Designing a nanobody against a Yersiniaceae transcriptional regulator

The target is a transcriptional regulator from Yersiniaceae, with this sequence: MNTGNTISNRAKSRRIELGLTQAEVAELAGITQQSYQQLEAGKTKKPRNLLEISSALKCTAQWLMYGKAKLSA

The starting nanobody, numbered sequentially along its chain, is: QVQLQESGGGLVQAGGSLRLSCAASGTTVSSNAVGWYRQAPGKERELVAGILRSGSTIYADSVKGRFTISRDNAKNTVYLQMNSLKPEDTAVYYCAVNRRNRGSGGDIYRYWGQGTQVTVSS

Modelled complex:
Amino acid sequence: MNTGNTISNRAKSRRIELGLTQAEVAELAGITQQSYQQLEAGKTKKPRNLLEISSALKCTAQWLMYGKAKLSA
Amino acid sequence: QVQLQESGGGLVQAGGSLRLSCAASGTTVSSNAVGWYRQAPGKERELVAGILRSGSTIYADSVKGRFTISRDNAKNTVYLQMNSLKPEDTAVYYCAVNRRNRGSGGDIYRYWGQGTQVTVSS
């Protein structure tokens, strides 16, 4: 069981908590929906747009990447 | 050529209000996601509020209930109404638009305004 301990799982859980679709997160982050889908699918370990994605998910980059530190800035 | 011009910043007492404007040219605000960001000294730039093509809005937890993003498609302008301002809201505020450039294989680029200073005194 690989839940809750990866950037992919944190991103997905936060998006669902916020009631956002993957397309909406991607649009706000300024990346393609396919790029965002790859992050949630576990295919992107170190996203180039970490700050933009964490901003779209209303969380800190540190929390998104590592699961520690504050959830929100 | 995409250009964004912010205005409406200034000095205000805590509890006060300001309305920021972001006038766009070279793109349309209704066709793209537009966001307001802020950056305080020594901090990373953070998303404050966003409005998607659909009209759906998104807010940072720290401003929810106090700030309202809106757009006027006829004026090609996005607004940020900031009420109940706190000293912690002191920052330079930037608007940004995410736009797909036709000739770049469909890549999405973010274009920024110059920023407008908001200072909230105690």

All structures and binding changes here are a computer model's predictions, not measurements.

The binder's L52, in CDR2, rests against the target's E24, E27 and L28. True or false: L to H at position 52 strengthens binding. False; predicted binding gets far weaker, and the model cannot place the variant reliably. A polar ring probably makes a poor partner for L28 and the hydrocarbon stems of the two glutamates. The starting design remains the template.

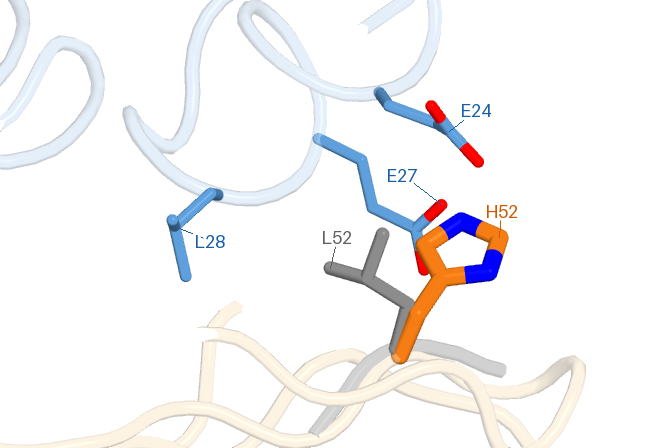
L to H at position 52, laid onto the earlier design's pose, with the old side chain gray, the new one orange and the target's E24, E27 and L28 blue. The close-ups each come from a single predicted structure, whose polar contacts are dashed; the text goes by what most predictions agree on, which may be fewer bonds.

In CDR3, the binder's N98 hydrogen-bonds to the target's backbone at E27 and L28 and lies against G30. Is N to W at position 98 harmful or helpful? Very harmful, the model suggests, and no dependable complex emerges. Tryptophan is likely too bulky for a spot so close to the target's main chain.

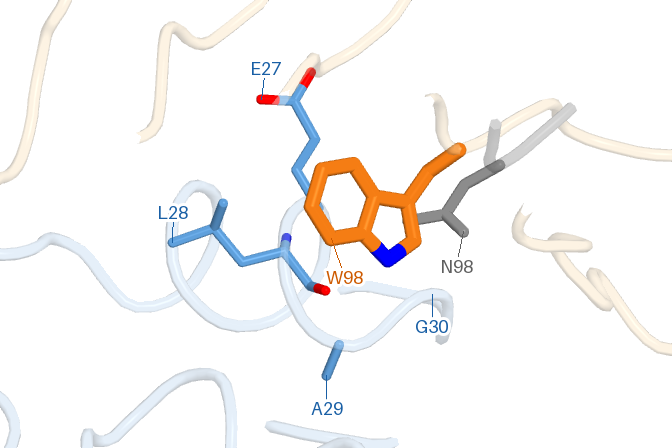
N to W at position 98, with the target's E27, L28, A29 and G30.

Does N to Y at position 98, replacing that same backbone-bonding asparagine, do anything to binding at all? Yes, it is predicted to weaken it greatly, leaving the binder's placement uncertain. Tyrosine can donate a hydrogen bond, but its hydroxyl presumably sits too far out to stand in for the short amide.

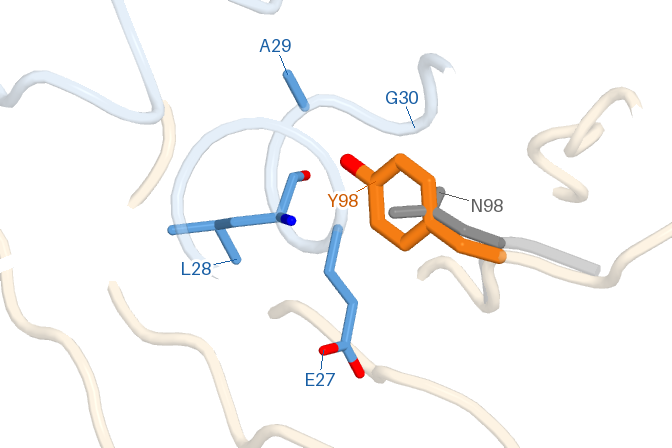
N to Y at position 98, laid onto the earlier design's pose beside the target's E27 through G30.

The binder's Y109, in CDR3, has no lasting contact with the target. Y to V at position 109 would impair recognition: true? Not true; predicted recognition stays steady. Valine makes no lasting contact either, which may be why the ring is not missed. The replacement is not kept.

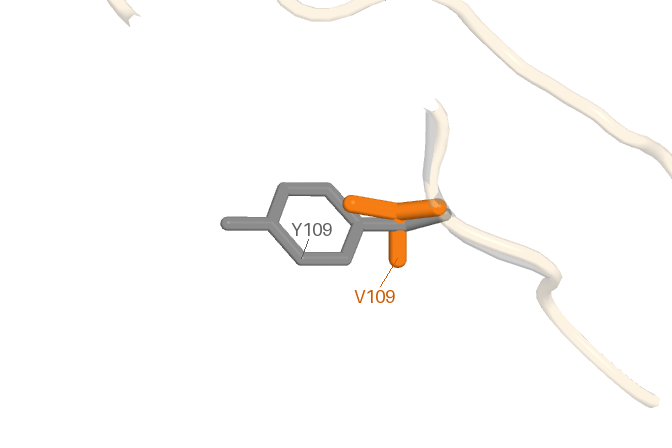
Y to V at position 109, with no target residue close enough to draw.

Next door, the binder's R110 hydrogen-bonds to the target's backbone at L28 and A29. What's the verdict on R to T at position 110? Unfavorable: predicted binding is weaker, and the docking becomes unreliable. Threonine is probably too short to reach the backbone carbonyls that arginine can serve.

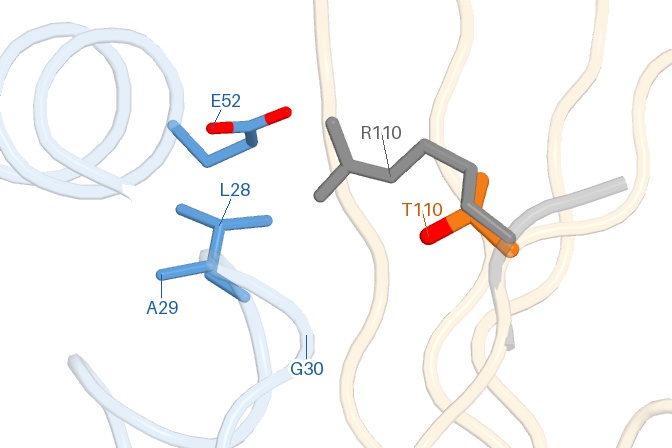
R to T at position 110, with the target's L28, A29, G30 and E52.

Back at the binder's N98, which bonds to the backbone of the target's E27 and L28, is N to R at position 98 worth pursuing? No, it is predicted to bind far worse, with no trustworthy arrangement of the two proteins. Arginine has hydrogen-bond donors to spare, so its length, like the bulk of the two rings, is a likely obstacle.

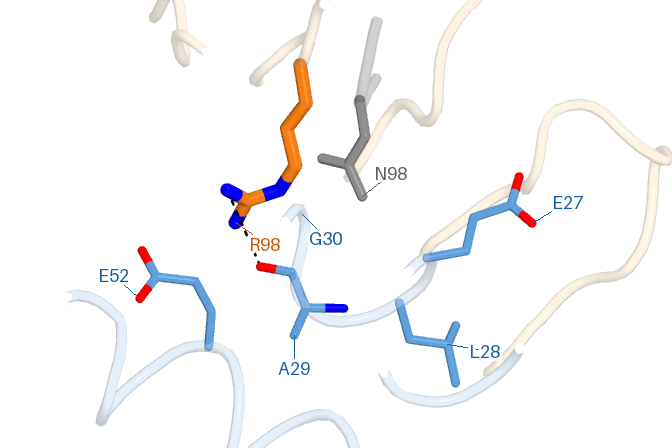
N to R at position 98, with the target's E27 through G30 and E52.

The binder's Y59, in CDR2, forms a backbone hydrogen bond with the target's K58. True or false: Y to D at position 59 strengthens binding. False; computed binding is essentially unchanged. Aspartate keeps the same bond, as one might expect of a main-chain contact, and adds no salt bridge to the lysine. The template keeps its tyrosine.

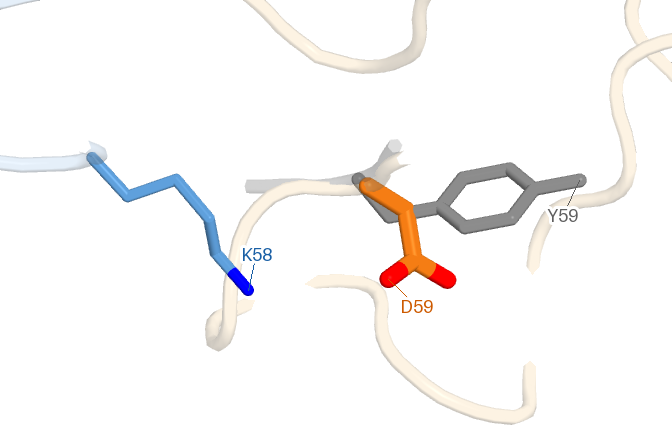
Y to D at position 59, with the target's K58.

The binder's R53, in CDR2, holds the target's E27 through a backbone hydrogen bond, close packing and a salt bridge. Is R to P at position 53 harmful or helpful? Severely harmful, by prediction, and the model settles on no convincing complex. Proline has neither a backbone NH nor a charge, and its rigid ring may also distort the loop.

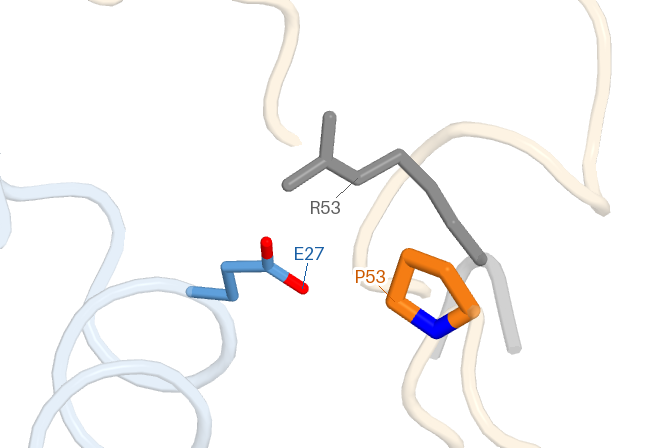
R to P at position 53, with the target's E27.

The binder's I58, also in CDR2, nestles against the target's L20, L28 and K58. Does I to T at position 58 do anything to binding at all? Yes, it is predicted to strengthen it, and this variant becomes the template. Threonine keeps only the L28 contact, while the binder's framework residue D61 loses its salt bridge to the target's K58. These losses do not explain the gain, though a smaller, more polar residue may sit more comfortably near the lysine.

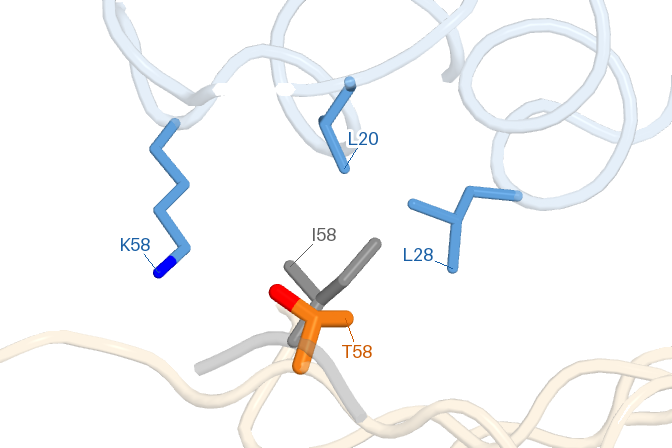
I to T at position 58, with the target's L20, L28 and K58.

In the new template, G106 in CDR3 only grazes the target's T32. G to L at position 106 would impair recognition: true? Not true; modelled recognition holds level. Leucine also just brushes T32, so its added hydrophobic surface seems to find little to cover. Glycine stays.

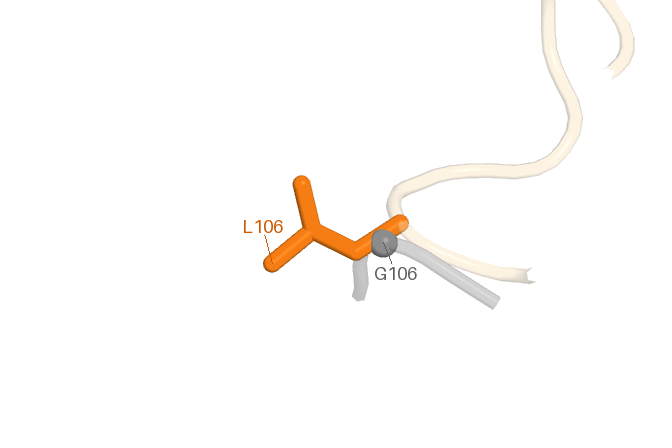
G to L at position 106, with no target residue near enough to show.

With T58 in place, the binder's N98 still bonds to the target's backbone at E27 and L28 and touches G30. What's the verdict on N to R at position 98 in this setting? Strongly unfavorable: predicted binding is far weaker, again without a reliable placement. The change in CDR2 apparently makes no room for a long side chain here.

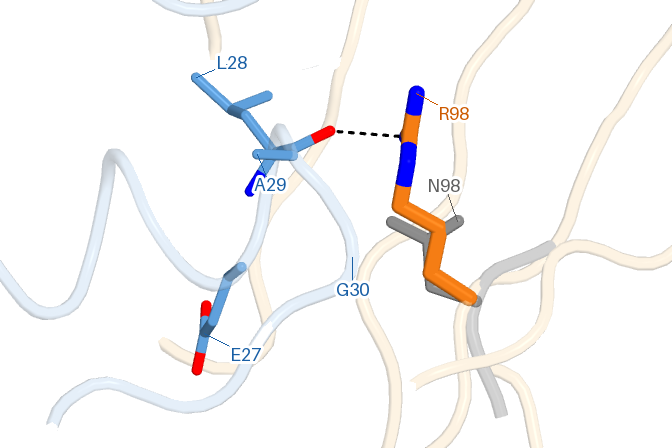
N to R at position 98 in the T58 template, with the target's E27 through G30.

The binder's S56, in CDR2, makes only glancing contact with the target's E24. Is S to Y at position 56 worth pursuing? Not for binding, which is predicted to stay about the same. Tyrosine settles against the target's L20, and the binder's D61 regains its salt bridge to the target's K58. Added contacts do not necessarily bring a gain, and the template keeps serine this round.

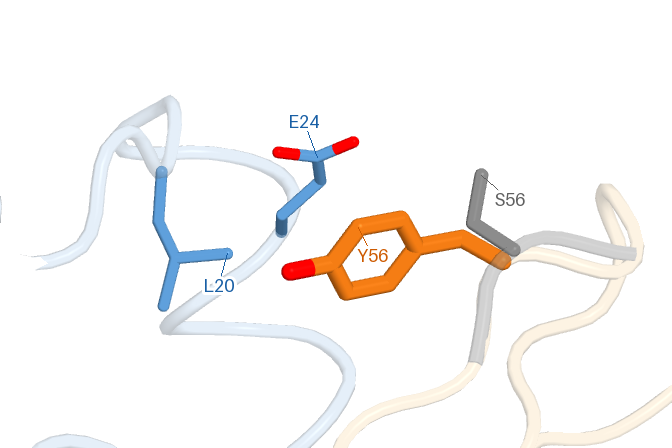
S to Y at position 56, with the target's L20 and E24.

Return to the binder's G106, at the fringe of the target's T32. True or false: G to R at position 106 strengthens binding. False; the prediction hardly moves, and the replacement is dropped. Arginine finds no stable partner on the target. Together with the leucine result, this suggests a position outside the working interface.

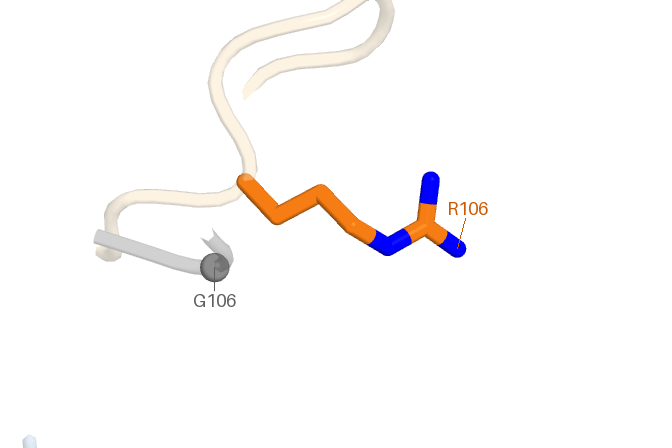
G to R at position 106, with no target residue within drawing range.

The binder's R53 still pairs its charge with the target's E27, packs against it and bonds to it through the backbone. Is R to Y at position 53 harmful or helpful? Very harmful, according to the model, which finds no secure docking. Unlike proline, tyrosine retains a backbone NH, so the trouble may be a large, neutral ring that cannot engage the glutamate well.

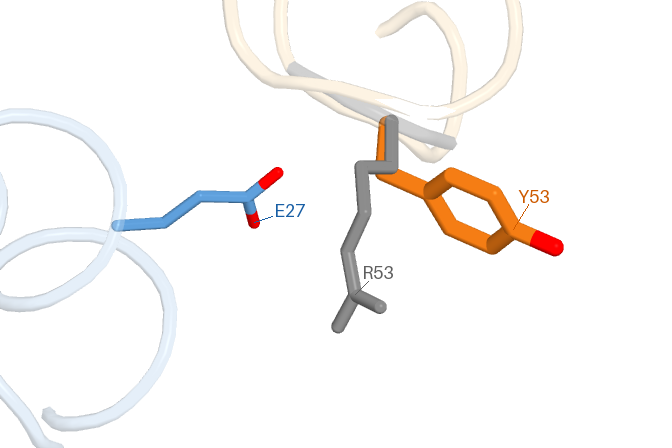
R to Y at position 53, with the target's E27.

The binder's L52 still leans on the target's E24, E27 and L28. Does L to T at position 52 do anything to binding at all? Yes, predicted binding falls sharply, and the shape of the complex is left in doubt. Threonine is smaller than leucine and, like histidine, more polar, which suggests that this patch needs hydrophobic cover.

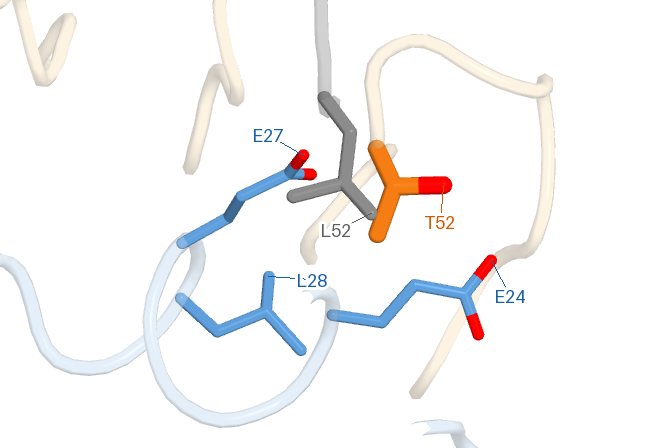
L to T at position 52, with the target's E24, E27 and L28.

Consider again the binder's R53 and its salt bridge, packing and backbone bond with the target's E27. R to H at position 53 would impair recognition: true? Not true; predicted recognition stays steady. Histidine preserves the backbone bond and the packing, and trades the salt bridge for another hydrogen bond to E27. A well-placed polar contact thus seems to suffice, something proline and tyrosine presumably cannot supply. The template retains arginine.

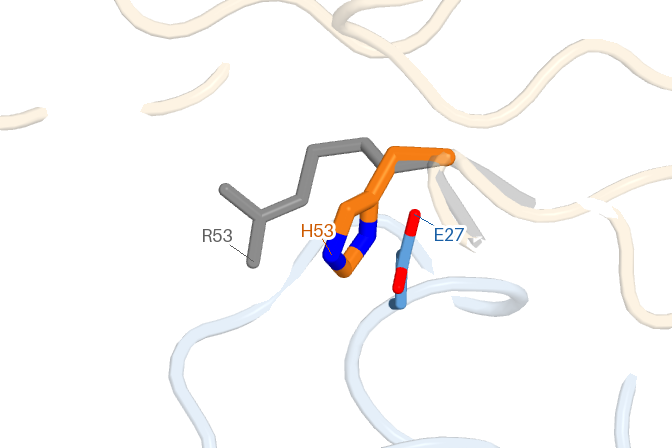
R to H at position 53, with the target's E27.

What's the verdict on N to Y at position 98 in the T58 template, where the asparagine bonds to the backbone of the target's E27 and L28? Strongly unfavorable: far weaker predicted binding, with no credible placement. Every replacement tried here is larger than asparagine, and all fare alike, pointing to a tight space beside the target's G30.

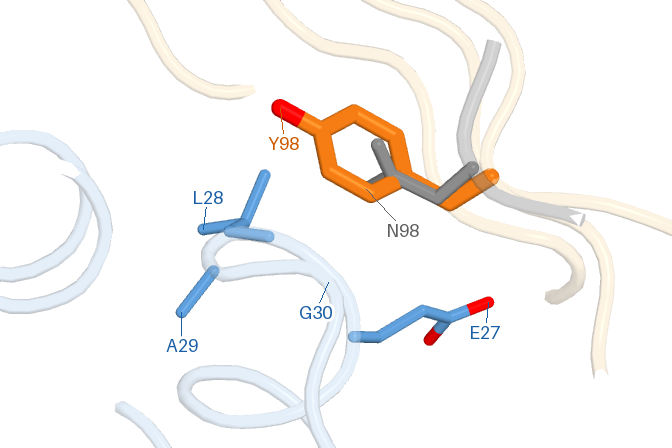
N to Y at position 98 in the T58 template, with the target's E27 through G30.

The binder's L52 covers the target's E24, E27 and L28. Is L to F at position 52 worth pursuing? Yes, it is predicted to bind better, and it becomes the template. Phenylalanine keeps all three contacts and reaches the target's L20 too. Meanwhile the binder's framework residue L47 picks up contact with L28, and its T58 lets go of it. A larger nonpolar side chain likely fills this patch more fully, where polar histidine and threonine do not suit it.

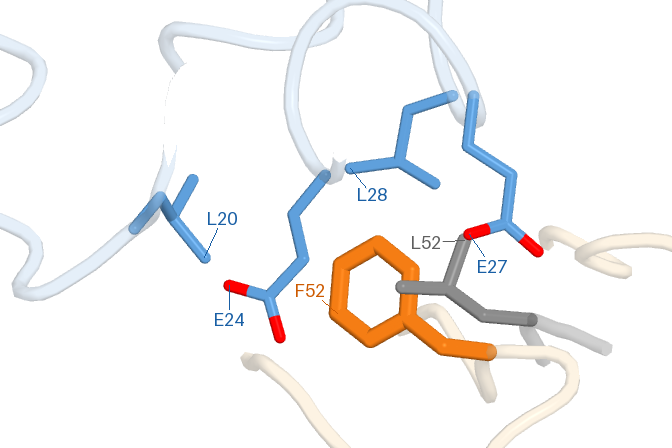
L to F at position 52, with the target's L20, E24, E27 and L28.

In the template carrying F52 and T58, S56 still only skims the target's E24. True or false: S to K at position 56 strengthens binding. True, predicted binding improves, and the replacement is kept. Lysine lies along E24, forms a salt bridge with it and hydrogen-bonds to the target's backbone at G19. Its reach and positive charge probably account for a gain that neutral tyrosine did not deliver on the previous template.

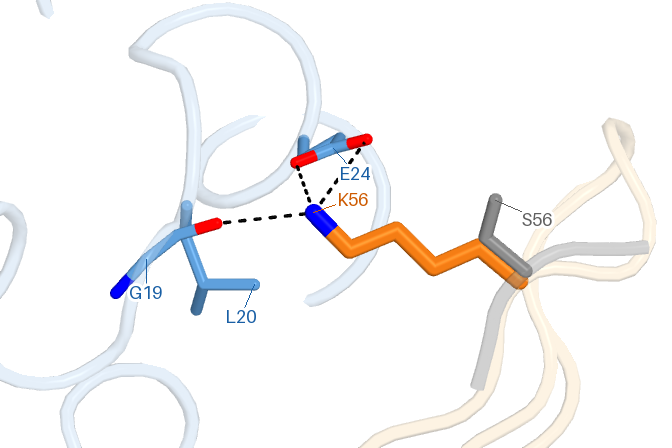
S to K at position 56, with the target's G19, L20 and E24.

The best design combines I to T at position 58, L to F at position 52 and S to K at position 56, all in CDR2. It is predicted to bind far better than the starting nanobody, with a confidently modelled interface. Its sequence is: QVQLQESGGGLVQAGGSLRLSCAASGTTVSSNAVGWYRQAPGKERELVAGIFRSGKTTYADSVKGRFTISRDNAKNTVYLQMNSLKPEDTAVYYCAVNRRNRGSGGDIYRYWGQGTQVTVSS

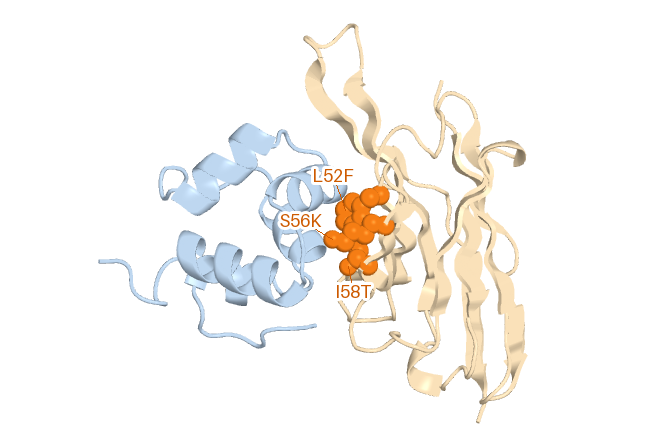
The whole final complex, with the target pale blue, the binder pale orange and the side chains that differ from the start as orange spheres.

The predictions favor a binder that grips the target's helical E24, E27, L28 and A29 and the neighboring loops. At binder position 52 they favor a large hydrophobic side chain, with phenylalanine best among those tried. Around it they favor partners for the glutamates: lysine at 56 for E24, and arginine or histidine at 53 for E27. Position 58 does better with threonine than isoleucine, and in the final model it hydrogen-bonds to the target's K58.

In CDR3, the predictions favor a compact asparagine at 98 and a long arginine at 110, both bonding to the target's backbone. The binder's A33, L47 and I108 add packing, but their alternatives are untested. The replacements tried at 59, 106 and 109 make little computed difference. What the predictions disfavor is a polar residue at 52, proline or tyrosine at 53, bulky side chains at 98, and shortening 110 to threonine.